# Fitting a helical minibinder to an acidic protein surface

An acidic surface poses a chemical problem for a binder. Its carboxylates and exposed backbone carbonyls are comfortable in water, so whatever covers them must repay the lost hydration. Here that surface belongs to a translation initiation factor 5a-like protein from Vairimorpha, and the binder is a 93-residue minibinder.

Target sequence: MAKFVQFNHEEVPRKLLKSGQYIKIDENGSSKYSKIDKIDSVKTGKHGSAKTIVESKDIPNNATRFVTLTTDDTAVVVKMVKVTTKLIDFVDGSIITIKDENNNFIEFYVDTEMSEQDKEKIQDTLDAYPDCEEFDFVFRALPGYYKVDSIKPARNL

Starting binder: SLEEGLSPEERERLREYERLRDSLEYRHERQYQNYIKRRKSRRNLRKVEKAGDDSPDARRQIRHYKNEIYMYSNMIGGYAREIERLRALIAAL

Modelled complex:
Amino acid sequence: MAKFVQFNHEEVPRKLLKSGQYIKIDENGSSKYSKIDKIDSVKTGKHGSAKTIVESKDIPNNATRFVTLTTDDTAVVVKMVKVTTKLIDFVDGSIITIKDENNNFIEFYVDTEMSEQDKEKIQDTLDAYPDCEEFDFVFRALPGYYKVDSIKPARNL
Amino acid sequence: SLEEGLSPEERERLREYERLRDSLEYRHERQYQNYIKRRKSRRNLRKVEKAGDDSPDARRQIRHYKNEIYMYSNMIGGYAREIERLRALIAAL
């Protein structure tokens, strides 16, 4: 897990949930994350009592999930963290080396956390620019999940 | 001059800071260059391996690049330890 990224989890009342938010699902002693696609409010009977039905997609497998929330229920929402950094190396298709703003080199493991398509995008970019020393690297993170937004040769060459 | 208002003890501390800072910057640059060299060696290794050539010359090239990658990795680790030590010395001033 990349320790240089801090994730903020927040309990959000069911009535304040919005499409596009990421919710944490605790399942069998482990945590999964799911992106809300659709939220429906359904009233039961004439008394105004309501249910919130959350339709979401699990990350990374895109499995559809339905979560029913009632009364004072909350969901744990996490914001995806966008990281803008410099990539120095990509080792054995699984270890990323970045350089932070203080010239520290940080290595972190990406195995199941990153798709093979994104890993290939990184490797192909490094192979296409063999004389480039560092790359502008933007990715988004959740606990256990990395999505590459862009990788490009840095302009300071 | 900034040194004009400093005690002898303060001047010595400033000189030590500047010496440590310069050494730290040198070690950072050396470490950076070894990351770059290792990446180039890895790229060359991948090219030779992808070619699928089983000749003695190809096997020698593979061994050569693997040795370079090992050497650069050791140097990166050595510089990391020196950088950590230098940062601790600077923080203690």

All structures and outcomes here are computed, so every verdict on binding is a prediction rather than a measurement.

The binder's first helix crosses the target's strand residues Ile88, Asp89 and Phe105, helix residues Leu126 and Asp127, and the loop from Pro130 to Glu134. Its second helix reaches the target's Asn104. Changes always refer to the binder.

## Variant 1: R39M, R43A

The binder's Arg39 hydrogen-bonds to the backbone of the target's Ile88, Cys132 and Glu133. Arg43 bonds to the backbone of Asp127 and rests against Pro130.

The modelled interaction gets much weaker, with no reliable placement of the binder. Neither new side chain can donate a hydrogen bond, a plausible cause, though the pair cannot be separated here.

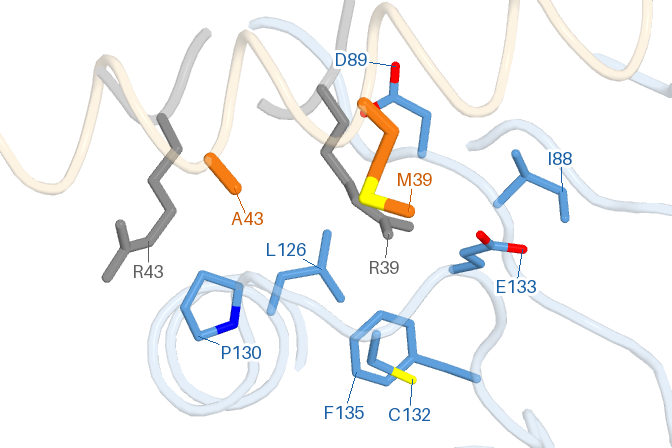
R39M and R43A near the target's Ile88, Pro130 and Glu133, with old side chains gray, new ones orange and target residues blue. Here and below, any dashes link polar atoms that lie close in one sampled model; the text goes by what most predictions agree on, which may be fewer bonds.

## Variant 2: R43F

This change replaces only Arg43, the neighbor of the target's Asp127 and Pro130.

The variant is a better predicted binder and becomes the running best. Phe43 lies against both residues, and proline probably offers its ring a favorable surface. The binder's Lys40 also gains a salt bridge to the target's Asp131, while Arg38 loses one to Glu107.

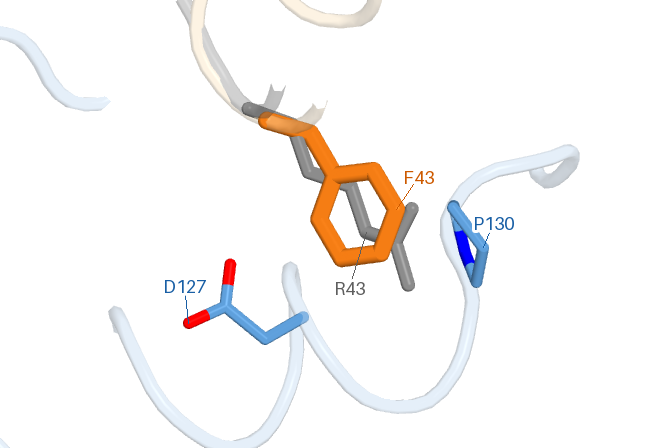
R43F beside the target's Asp127 and Pro130.

## Variant 3: Q33R, Y35N, R38K, R42W

Gln33 grazes the target's Glu133. Tyr35 covers Ile88, Thr97 and Phe105 and hydrogen-bonds to Glu107, while Arg38 and Arg42 pair with Asp89.

The modelled interface deteriorates sharply, leaving no convincing complex. Removing both an aromatic ring and a positive charge may be too costly.

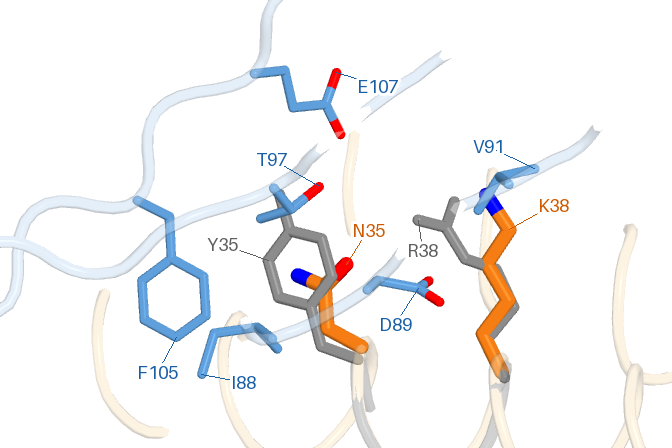
Y35N and R38K near the target's Ile88, Asp89, Phe105 and Glu107.

## Variant 4: Y32L

Tyr32 contacts the target's Ile88 and Phe105 and hydrogen-bonds to Glu133 and Glu134.

The change is predicted to be neutral and is not kept. Leu32 retains the nonpolar contacts but not the hydrogen bonds, and the Lys40 salt bridge disappears. Packing appears to matter more here than the hydroxyl.

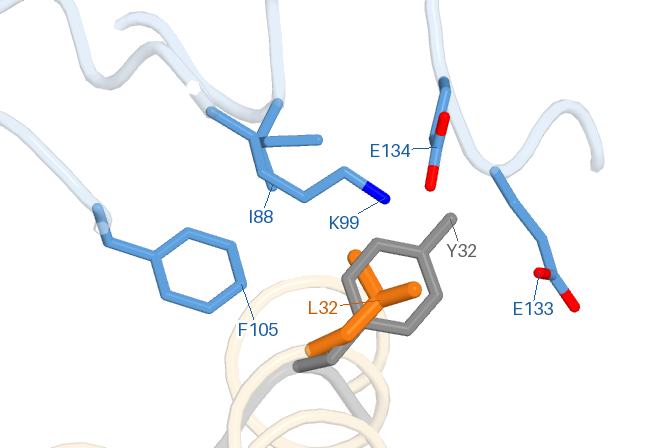
Y32L among the target's Ile88, Phe105, Glu133 and Glu134.

## Variant 5: H28Q, Y32L, Q33K, I36V

His28 hydrogen-bonds to the backbone of the target's Asn103. Tyr32 spans Ile88, Phe105 and Glu133, and Ile36 and, faintly, Gln33 also touch Glu133.

The modelled interface improves, and all four changes carry forward. Gln28 bonds to the backbone of Asn102, Lys33 forms a salt bridge with Glu133, and Leu32 and Val36 provide packing. Y32L was neutral alone, so the new polar contacts are plausible contributors, but neither is isolated.

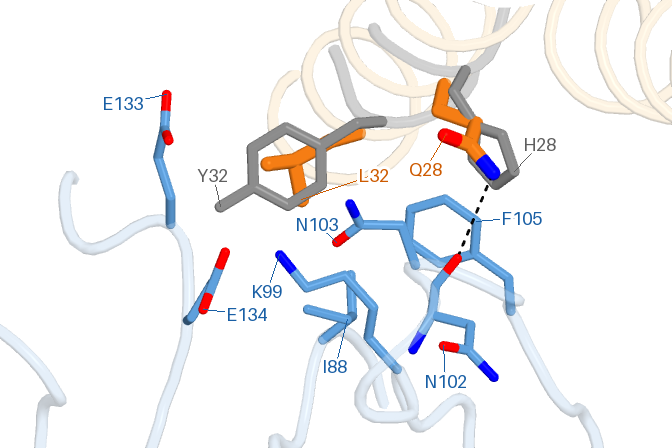
Y32L and H28Q near the target's Asn102, Asn103, Ile88 and Phe105.

## Variant 6: I83V, R87N

On the second helix, Ile83 has no consistent target contact, and Arg87 hydrogen-bonds to the target's Asn104.

The modelled interaction gets stronger, making this the running best. Both new residues only brush Asn104, which now hydrogen-bonds to the binder's Gln28. Smaller side chains may let Gln28 settle there, although the contacts explain the gain only partly.

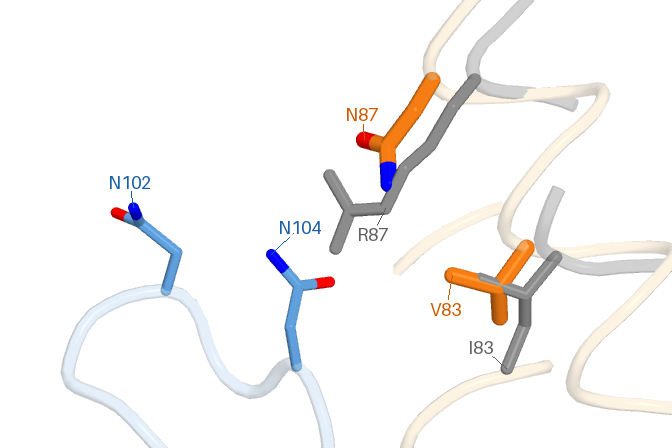
R87N and I83V beside the target's Asn102 and Asn104.

## Variant 7: Q28E, R38Q, R39F, K40I

Gln28 bonds to the target's loop and strand from Asn102 to Asn104. Arg38 pairs with Asp89, Arg39 holds backbone groups, and Lys40 pairs with Asp131.

This is a far poorer predicted binder, with no dependable orientation. Removing three positive charges and adding a negative one probably suits the acidic site badly.

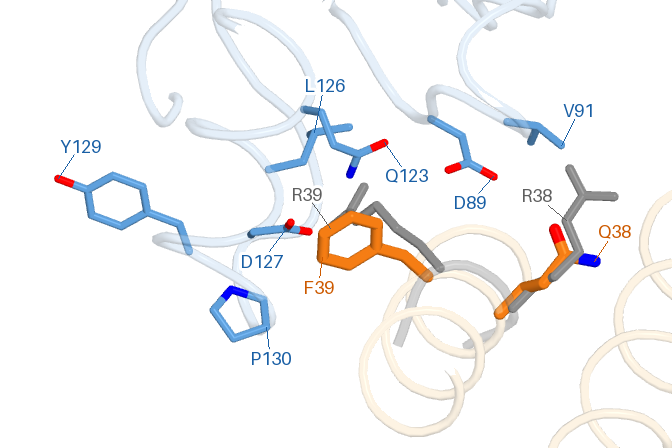
R39F and R38Q, laid onto the earlier design's pose, near the target's Asp89, Leu126 and Asp127.

## Variant 8: R39M

Arg39 lies against the target's Asp89 and Leu126 while bonding to the backbone of Ile88, Cys132 and Glu133.

On its own, this change is predicted to be strongly deleterious. Met39 keeps only the Leu126 contact. Arginine's guanidinium can donate to several carbonyls at once, and it likely ties the target's strand and loop to the binder. This loss could also account for variant 1.

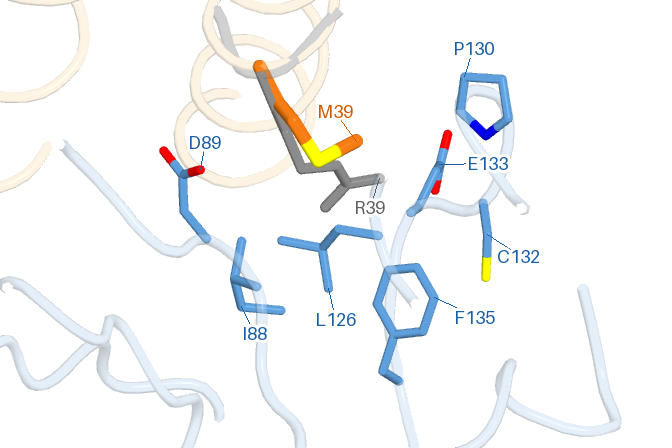
R39M among the target's Ile88, Leu126, Cys132 and Glu133.

## Variant 9: Q28M, R39Q

Both original residues hydrogen-bond to target backbone, Gln28 at Asn102 and Asn103, and Arg39 at Ile88, Cys132 and Glu133.

The modelled interface deteriorates greatly, and the binder's position becomes uncertain. Glutamine can donate hydrogen bonds but probably lacks the reach and charge needed at 39. Q28M may add to the loss.

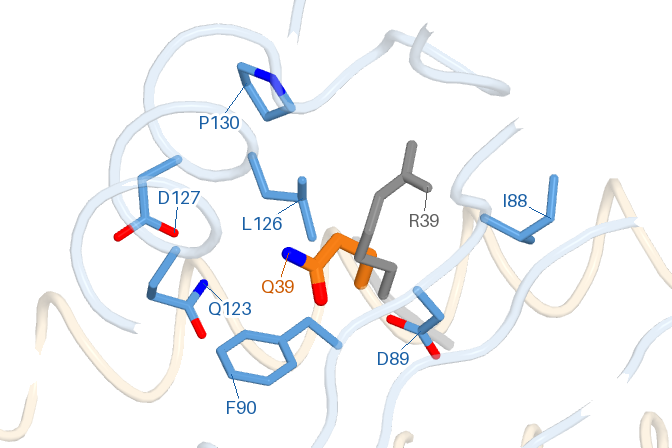
R39Q near the target's Ile88, Asp89 and Leu126.

## Variant 10: K33E, R38K, R42L, V83T

Lys33 pairs with the target's Glu133, and Arg38 and Arg42 with Asp89. Arg42 also rests on Val91, while Val83 skims Asn104.

The result is a poorer predicted binder. Lys38 preserves its salt bridge, but Glu33, Leu42 and Thr83 make no lasting contact. The lost charge pairs are the likeliest explanation.

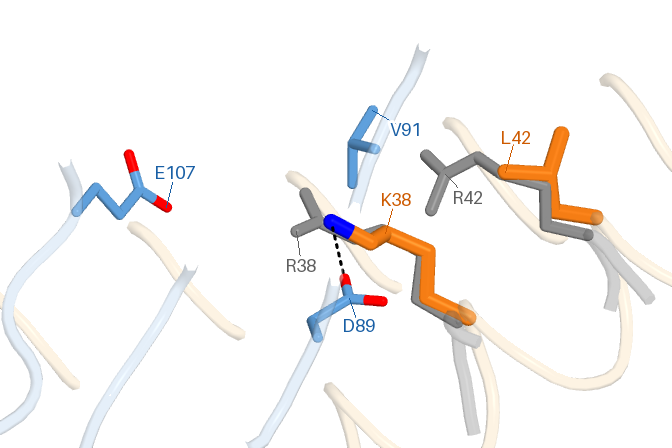
R38K and R42L beside the target's Asp89, Val91 and Glu107.

## Variant 11: Q28H, R38Y, R39V, V83L

Gln28 and Val83 meet the target around Asn104. Arg38 pairs with Asp89, next to the backbone site held by Arg39.

The modelled interaction becomes far weaker, and no trustworthy complex emerges. Valine cannot supply the hydrogen bonds of Arg39, which may be explanation enough.

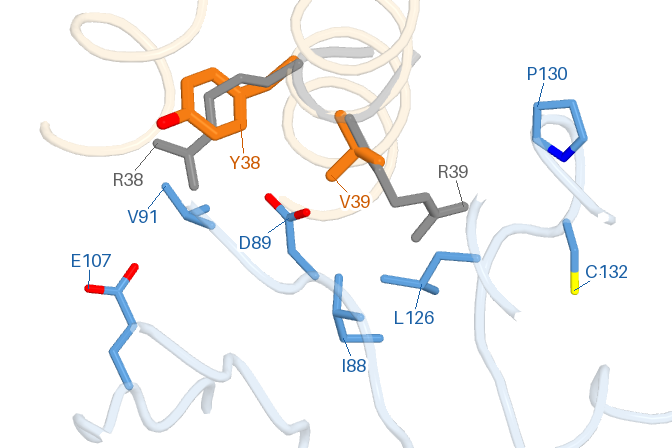
R39V and R38Y, laid onto the earlier design's pose, near the target's Ile88, Asp89 and Cys132.

## Variant 12: R39Q, R42D, R46H, V83L

Arg39 engages target backbone, Arg42 pairs with Asp89, Arg46 pairs with Asp127, and Val83 lightly touches Asn104.

Together the changes are predicted to be severely deleterious, with the binding arrangement unresolved. Besides the loss of Arg39, Asp42 would probably face repulsion from the target's Asp89.

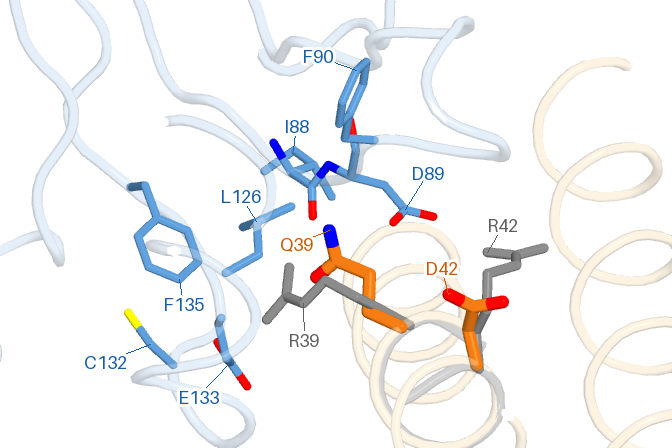
R39Q and R42D, laid onto the earlier design's pose, near the target's Ile88, Asp89 and Glu133.

## Variant 13: Q28Y, L32M, Y35Q, R46K

Gln28 bonds around the target's Asn103, Leu32 and Tyr35 cover Ile88 and Phe105, and Arg46 pairs with Asp127.

The variant is a much poorer predicted binder and cannot be placed reliably, even with Arg39 intact. As in variant 3, losing the ring at 35 is a suspect, though not an isolated one.

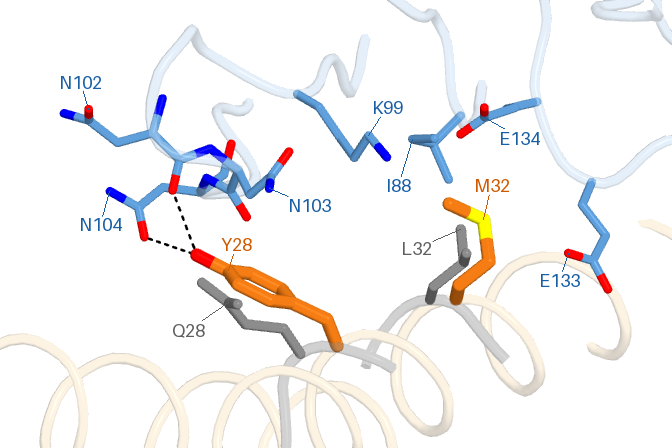
Q28Y and L32M near the target's Asn102, Asn103, Asn104 and Ile88.

## Variant 14: Q28N, K33Q, F43K, E49L

Gln28 bonds to the target's Asn102 through Asn104, Lys33 pairs with Glu133, and Phe43 lies on Asp127 and Pro130. Glu49 has no regular partner.

The modelled interaction is essentially unchanged, so the running best stays. Asn28 and Gln33 make only glancing contacts and Leu49 none, but Lys43 hydrogen-bonds to the backbone of Asp127. That bond and shifts in nearby packing may offset the losses.

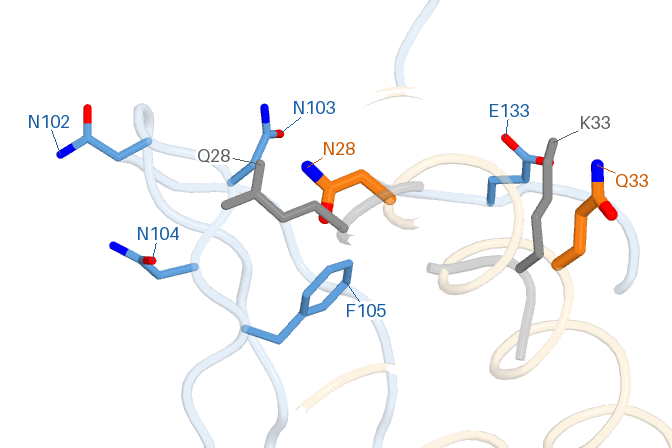
Q28N and K33Q near the target's Asn103, Phe105 and Glu133.

## Variant 15: R46S

Arg46 forms a salt bridge with the target's Asp127 at one end of the interface.

This change is predicted to be neutral and is not adopted. Ser46 loses touch with the target, suggesting that this peripheral charge pair gains little over hydration.

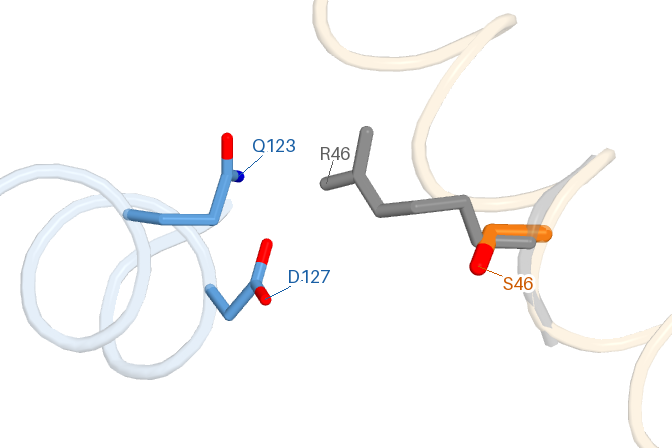
R46S beside the target's Gln123 and Asp127.

## Variant 16: Q31F, L32S, Y35Q, R42W

Gln31, Leu32 and Tyr35 surround the target's Phe105, while Arg42 contacts Asp89 and Val91.

The modelled interface deteriorates badly, and no credible docking remains. Polar residues at 32 and 35 likely strip the nonpolar patch of its partners, and Trp42 cannot form a salt bridge.

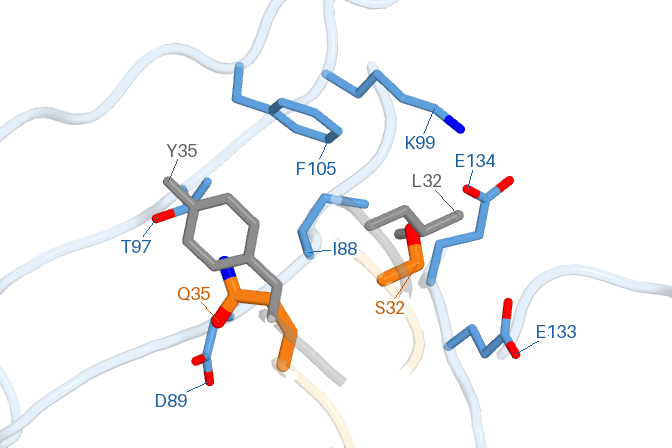
Y35Q and L32S near the target's Ile88, Thr97 and Phe105.

## Variant 17: Q28N, Y35F, R38Q, F43M

Gln28 bonds around the target's Asn103 and Tyr35 to Glu107. Arg38 pairs with Asp89, and Phe43 covers Asp127 and Pro130.

The modelled interaction gets weaker, and the variant is dropped. Phe35 preserves the ring's packing without its hydrogen bond, while Asn28, Gln38 and Met43 merely graze their partners. Several small losses probably add up.

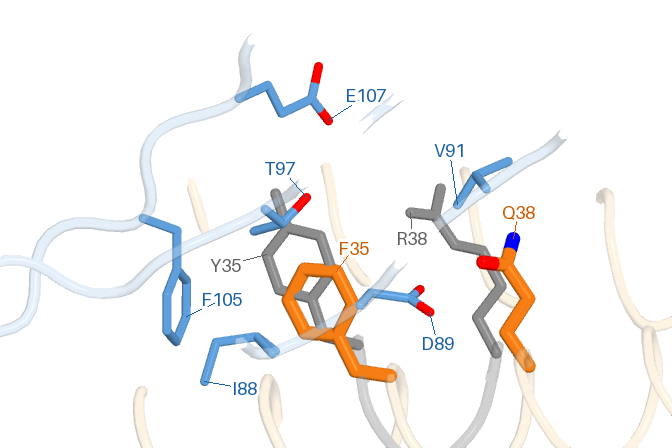
Y35F and R38Q near the target's Asp89, Phe105 and Glu107.

## The resulting design

Variant 6 is the overall best, carrying H28Q, Y32L, Q33K, I36V, R43F, I83V and R87N. It is a far better predicted binder than the start, with a confidently modelled interface.

Final binder: SLEEGLSPEERERLREYERLRDSLEYRQERQLKNYVKRRKSRFNLRKVEKAGDDSPDARRQIRHYKNEIYMYSNMIGGYAREVERLNALIAAL

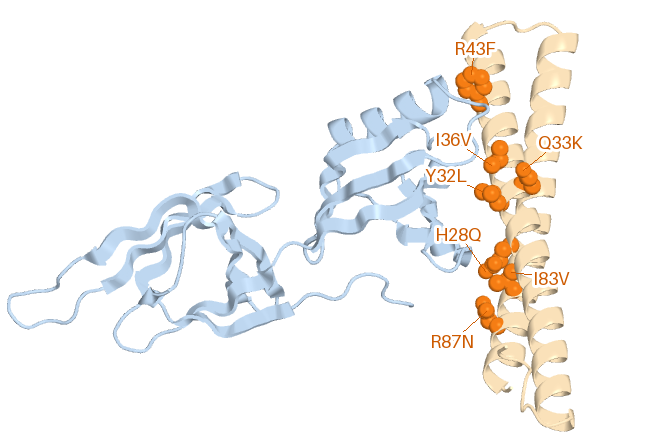
The final complex, with the target pale blue, the binder pale orange and side chains that differ from the start as orange spheres.

## What this target wants

The predictions most clearly favor arginine at binder position 39, donating to the backbone of the target's Ile88, Cys132 and Glu133. Every variant replacing it fares far worse. They also favor tyrosine at 35 and leucine or tyrosine at 32 over the target's Ile88 and Phase105 patch, and positive side chains at 38 and 42 beside Asp89, although the evidence for 35, 38 and 42 comes from combined changes.

Phenylalanine at 43 is favored over arginine against the target's Pro130. Gln28, Lys33 and smaller residues at 83 and 87 belong to beneficial combinations, while the salt bridge at 46 appears dispensable. The predictions argue against small or polar replacements for the ring at 35, acidic residues facing the target's carboxylates, and above all any trade of Arg39's hydrogen bonds for nonpolar bulk.